# Side-chain swaps in a minibinder against a HEPN domain protein

Target, a HEPN domain-containing protein from Bacillota: MGRRRDRSGDSRRYYDWLANAKEDLDAAEILLDSDSTLNACAFHCQQCAEKALKGYVLFKTHQHLDGHNLAWLCRQAMKIDRRFSEWLDESVILNRYYIETRYPADIPLNLDYKTVNRAYDMARSMYRFICDEVYENSDTED

Starting binder, 74 residues: SALLEEYAERFEEAAEAGDKEEGLRLLEEYLAEGGDFYDVADAIFNLEEEYYDAKEYDAAKVFYYLIRVLVERR

Here is the predicted structure of the unmutated complex.
Amino acid sequence: MGRRRDRSGDSRRYYDWLANAKEDLDAAEILLDSDSTLNACAFHCQQCAEKALKGYVLFKTHQHLDGHNLAWLCRQAMKIDRRFSEWLDESVILNRYYIETRYPADIPLNLDYKTVNRAYDMARSMYRFICDEVYENSDTED
Amino acid sequence: SALLEEYAERFEEAAEAGDKEEGLRLLEEYLAEGGDFYDVADAIFNLEEEYYDAKEYDAAKVFYYLIRVLVERR
């Protein structure tokens, strides 16, 4: 029986991770439409990428990765497919948006639309690439 | 790596002293010595989490400052 009891989205099935990543991407898309929600949008972009990477690594290796370090997660995916290096710098940038939620009163994060739209484009492109590799490239012939 | 392990210890000492300027100096020194940017970025992200989870908030803020510097270099 599973030794990890998890109500935080810690699933051993890769498709649950990808479904949850999609929910974050959809939330980010909605939140991008208002200046007052740009910080929240950026957070959901980070969450989308994190969950997508966790799902990808689970699919390819059956290993469950923990934590919120997006740059590290991206580097684990690079061990499987070097094309993930394309997102390494963005993963460093997005990782701050998760960490920022710990310091709301001390060091305010003032994001503008251009910056957050880039974060959204990154999360969407990584999510699409992962889904292509997991779902479309997993087809087999008779 | 041995280089990163040495610097990690020095980063912790600077953070425990609340010394953001020393933390920045160490980061610049590590990179100037040929240290890998993504290795030190991973280390600093992990150290921030460790000190934050331990409720060592003054030290965690030093690492958060360094995270902002790392992001600005991207």

The site centred on a helical stretch of the target where hydrophobic V92, I93 and I99 lay among charged D89, R96 and E100. Target N69, W72 and R75 formed one flank, and R102, Y103 and D106 another. The binder covered this surface with helices 3 and 4 and its terminal R74.

All structures and binding outcomes here were predicted computationally, not measured in an assay. Each variant was made from, and compared with, the template, meaning the best design up to that point.

## 1. F45S/E48W/I67L/R68Y

For F45S/E48W/I67L/R68Y, predicted binding strength shrank sharply, and no reliable pose emerged. Binder F45 had lain against target N69, A71, V92, N95 and I99. Small, polar serine plausibly left that patch uncovered, although the other swaps could have shared the blame.

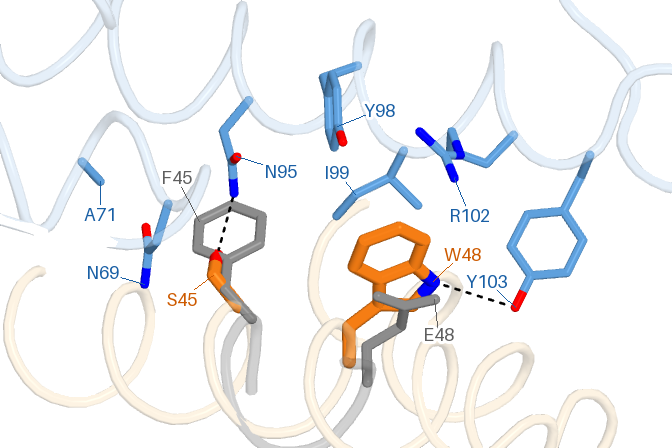
E48W and F45S near target N69, I99 and Y103, with old side chains gray, new ones orange and target residues blue. Throughout, dashed lines are the polar contacts of just the one model drawn; only those that persist from model to model count as bonds in the text.

## 2. E48Y/Y52F

E48Y/Y52F was predicted to be strongly affinity-reducing, and the binder could not be placed with confidence. Binder E48 had formed a salt bridge with target R102 and a hydrogen bond with Y103, while binder Y52 leaned on that arginine. Tyrosine may have been too bulky for position 48.

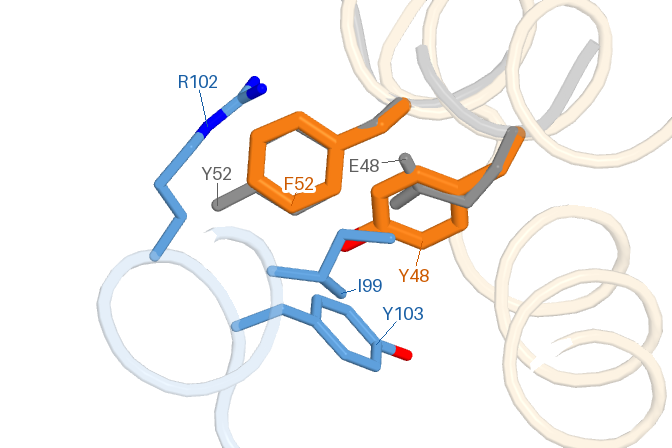
E48Y and Y52F beside target I99, R102 and Y103.

## 3. N46M

N46M left the binder neither tighter nor looser in the prediction, and was not kept. Methionine gave up the hydrogen bond to target N69, while binder D36 gained a salt bridge to target R75. The bond was apparently either dispensable or compensated.

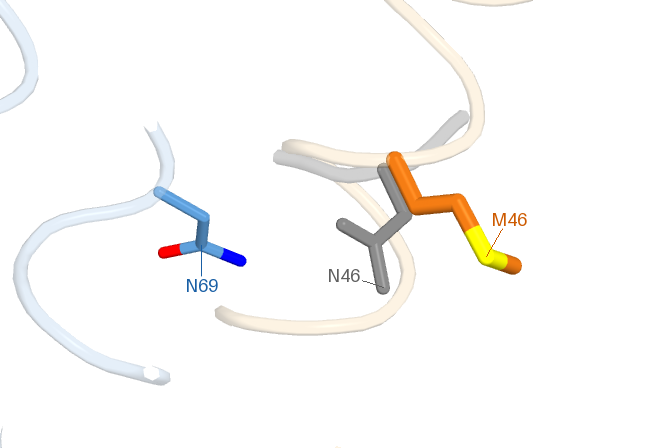
N46M beside target N69.

## 4. Y52F

Judged against the template, the modelled hold of Y52F was neither firmer nor looser, so tyrosine stayed. Phenylalanine still rested on target R102 and also reached Y103. The hydroxyl seemed unnecessary, which pointed to E48Y as the damaging swap in variant 2.

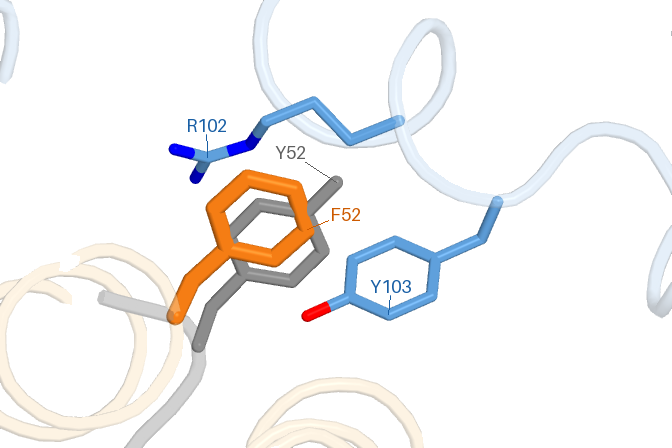
Y52F with target R102 and Y103.

## 5. D42E

With D42E, binding was expected to increase greatly, and this variant became the template. Glutamate kept aspartate's packing on target W72 and salt bridge to R75, and added a backbone hydrogen bond with N69. Its extra methylene probably supplied the reach while preserving the charge. Binder Y38 stopped packing against target R75.

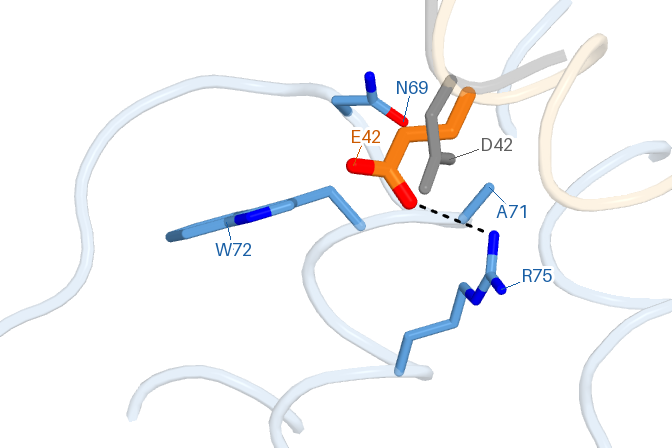
D42E among target N69, W72 and R75.

## 6. F45N/Y52E

When F45N/Y52E went into the new template, predicted affinity fell steeply, leaving no dependable pose. Polar side chains replaced the rings that had covered the patch around target I99 and the side of R102. Lost packing was a likely cause, but neither swap was isolated.

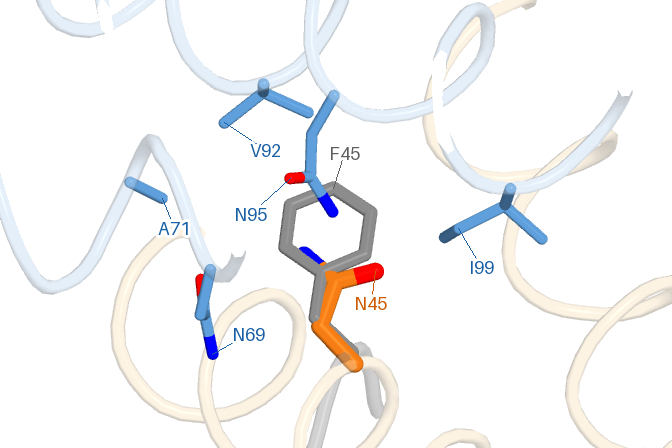
F45N with target N69, V92, N95 and I99.

## 7. F45V/N46H/A60F/I67Q

For F45V/N46H/A60F/I67Q, computed binding strength dropped far below the template's. Binder V45 reached only target N69 and N95, and binder Q67 kept target R96 but lost I99. Binder H46 merely grazed target N69. Binder F60 packed against target Y103, while binder E48 lost its polar links to target R102 and Y103. The damage appeared widely spread.

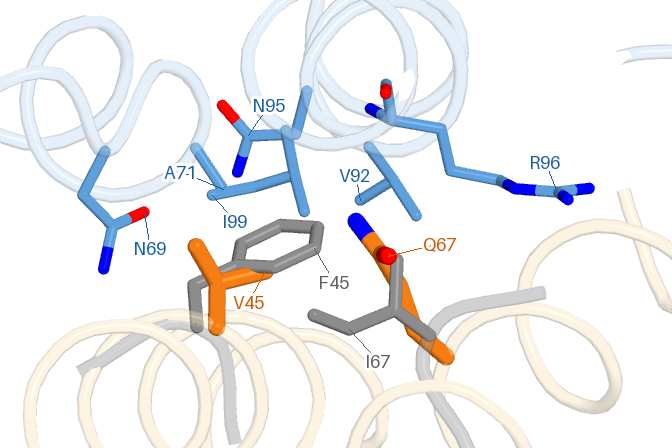
F45V and I67Q near target N69, N95, R96 and I99.

## 8. Y38D/Y64M

Y38D/Y64M was modelled as severely affinity-reducing, with no trustworthy placement. Binder Y38 had packed against target L88 and V92 and hydrogen-bonded to D89, and binder Y64 had covered target I99, E100 and Y103. Either lost ring might have mattered.

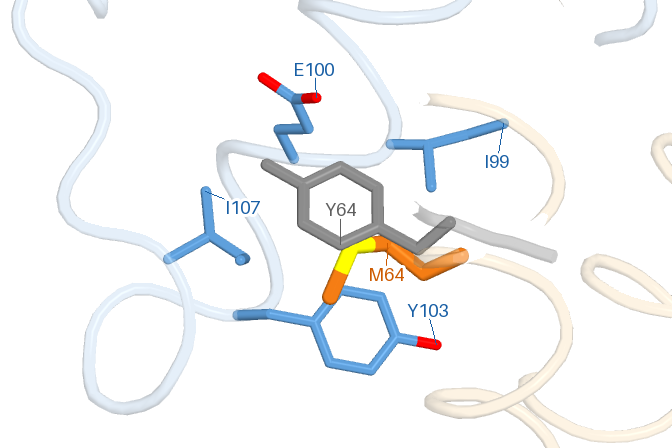
Y64M with target I99, E100, Y103 and I107.

## 9. Y38N/D39P/D53N/R68W

Y38N/D39P/D53N/R68W was predicted to make a much looser binder, whose position remained uncertain. It removed the binder's Y38 ring and the D39 charge that had paired with target R75. Proline might also have disturbed helix 3, though these effects could not be separated.

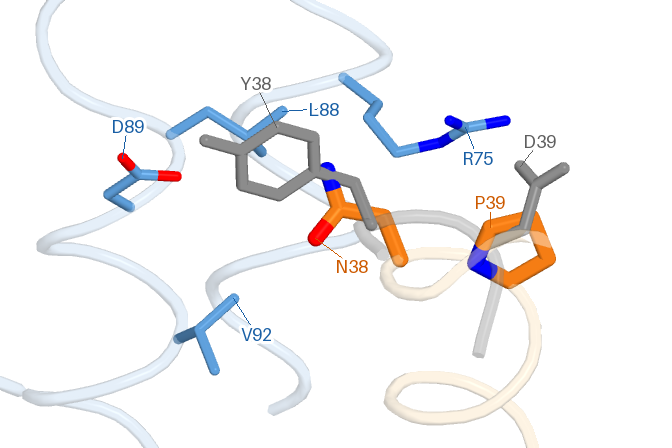
Y38N and D39P near target R75, L88, D89 and V92.

## 10. V71E

Against the template, the modelled hold of V71E was looser. Glutamate gained a salt bridge with target R96, but both it and binder F45 lost contact with target V92. The ion pair probably did not repay the cost of putting a charge against hydrophobic surface.

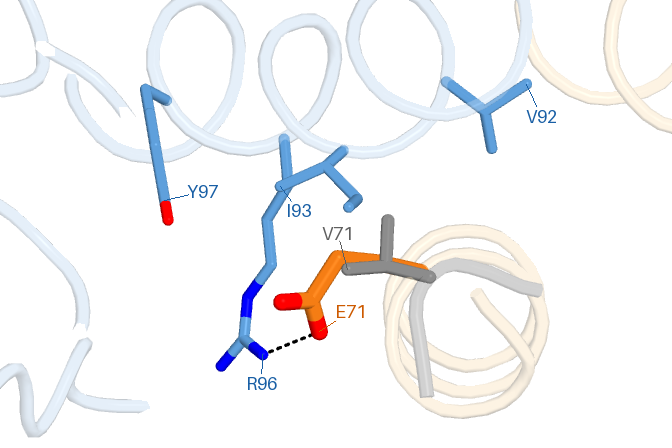
V71E beside target V92, I93 and R96.

## 11. R74H

With R74H, binding was expected to decrease greatly. Arginine had stretched across target V92 and I93 and formed a salt bridge with D89. Histidine touched and hydrogen-bonded to D89 alone, suggesting that its compact polar ring could not cover the hydrophobic pair.

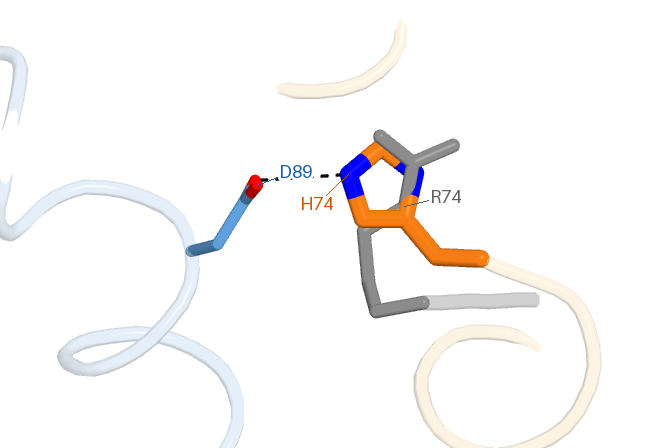
R74H beside target D89, with the old binder laid onto the new pose.

## 12. R74L

When R74L went in, predicted affinity held, and the template kept arginine. Leucine made no salt bridge but still lay against target D89, V92 and I93. Read alongside histidine, this suggested that nonpolar contact mattered more here than charge.

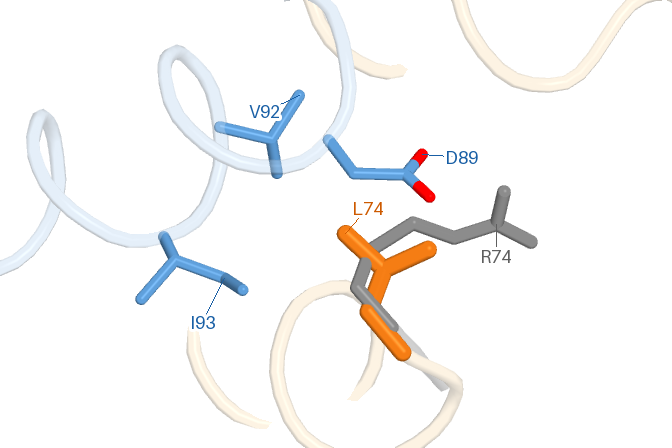
R74L with target D89, V92 and I93.

## 13. Y38D

For Y38D alone, predicted binding strength shrank drastically, and no convincing complex formed. Aspartate removed the ring from target L88 and V92 and presumably brought a repelling charge near D89. This swap could by itself have accounted for variant 8.

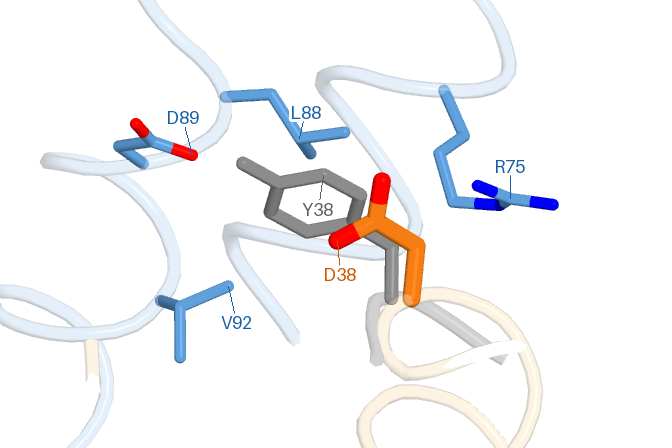
Y38D among target R75, L88, D89 and V92.

## 14. D39E/E42K/R68E/R74H

D39E/E42K/R68E/R74H was computed to be heavily affinity-reducing, with the pose unresolved. Lysine put a positive charge where binder E42 had paired with target R75. Repulsion was plausible, but R74H had already been very costly alone.

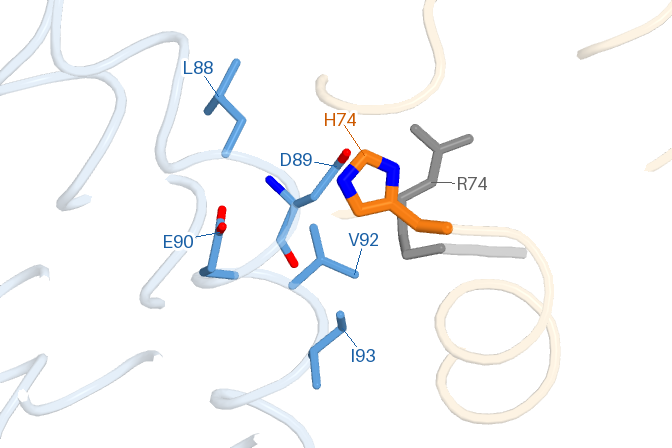
R74H near target D89, V92 and I93, with the variant laid onto the earlier design's pose.

## 15. E42M/A60E

E42M/A60E made a looser binder in the prediction. Methionine kept the backbone hydrogen bond with target N69 and packed against A71, W72 and R75, but could not form the salt bridge. Binder position 60 traded its backbone hydrogen bond with target Y103 for packing. Either change may have contributed.

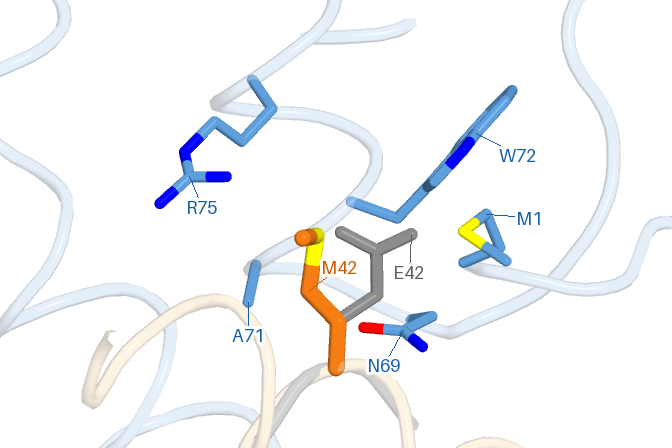
E42M among target N69, A71, W72 and R75.

## 16. F45W

Compared with the template, the predicted hold of F45W was far looser. Tryptophan kept target N69, N95 and I99 but exchanged A71 and V92 for R96, and binder I67 lost target I99. The larger ring seemed to fit poorly and upset neighbouring packing.

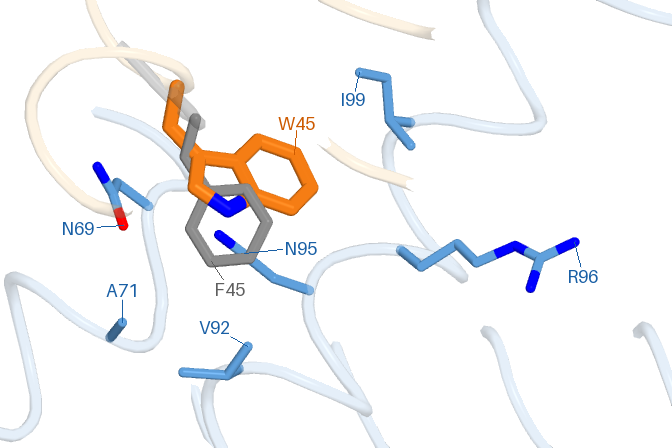
F45W with target N69, V92, R96 and I99.

## 17. F45L

With F45L, binding was expected to decrease, though less severely than with tryptophan. Leucine reached only target N69 and N95. Binder F37 and Y38 also lost target V92, and binder I67 lost target I99. Hydrophobicity alone apparently could not replace phenylalanine's size and flat shape.

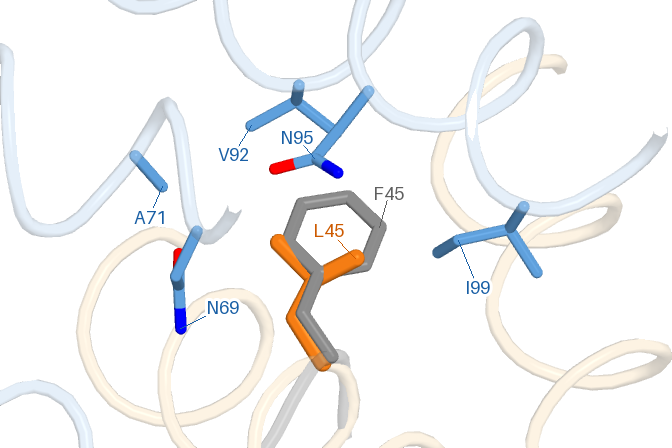
F45L with target N69, V92, N95 and I99.

## 18. E48H/R68V/E72N/R73M

When E48H/R68V/E72N/R73M went in, predicted affinity rose, and all four swaps entered the template. Histidine preserved the packing on target I99 and Y103 and the hydrogen bond to Y103, while binder E49 took over the salt bridge to target R102. Binder V68 packed against target R96, where arginine had brought a like charge close. Relieving that repulsion may have helped, but no swap was tested alone. Binder N72 and M73 made no lasting target contact.

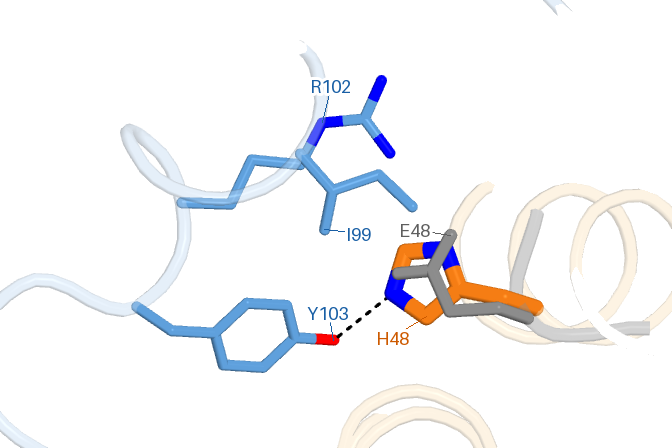
E48H beside target I99, R102 and Y103.

## 19. K61Y/V71A

For K61Y/V71A, predicted binding strength grew, and both swaps were kept. Tyrosine gave up lysine's salt bridge to target D106 and lay against both Y103 and D106. Binder A71 only brushed target V92, I93 and R96, while binder Y64 and I67 gained packing on target E100 and I99, respectively. Together the swaps may have let helix 4 settle more snugly.

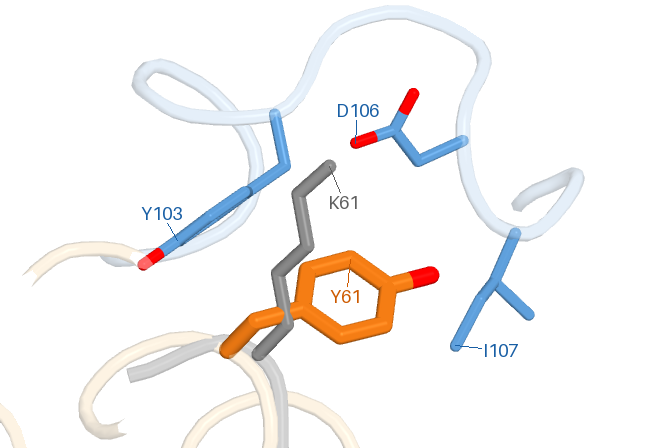
K61Y beside target Y103, D106 and I107.

## The resulting design

The best design carried D42E/E48H/K61Y/R68V/V71A/E72N/R73M. It was predicted to bind far better than the start, with a confidently modelled interface.

Final binder: SALLEEYAERFEEAAEAGDKEEGLRLLEEYLAEGGDFYDVAEAIFNLHEEYYDAKEYDAAYVFYYLIVVLANMR

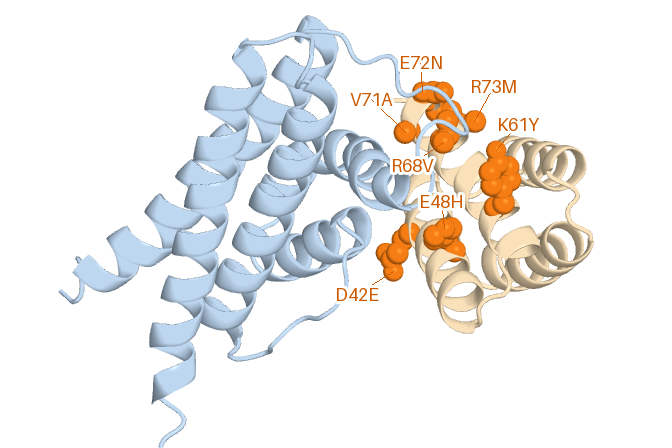
The final complex, with the target pale blue, the binder pale orange and side chains that differ from the start as orange spheres.

## What this target wanted from a binder

The predictions favored aromatic anchors on binder helix 3: Y38 against target L88, D89 and V92, and F45 between target N69 and I99. At binder position 42 they favored glutamate, which paired with target R75 and also reached N69. Position 48 accepted glutamate or histidine, both hydrogen-bonding to target Y103, and position 52 took tyrosine or phenylalanine.

On binder helix 4, Y64 and I67 covered target I99. The favored combinations added tyrosine at 61, valine at 68 and alanine at 71, though none was shown to help alone. Binder position 74 appeared to need aliphatic contact near target I93, from arginine or leucine.

The predictions argued against aspartate at binder position 38, a smaller or larger side chain at 45, glutamate at 71 and histidine at 74. Less directly, they also disfavored bulky rings at 48 and losing the acid at 42.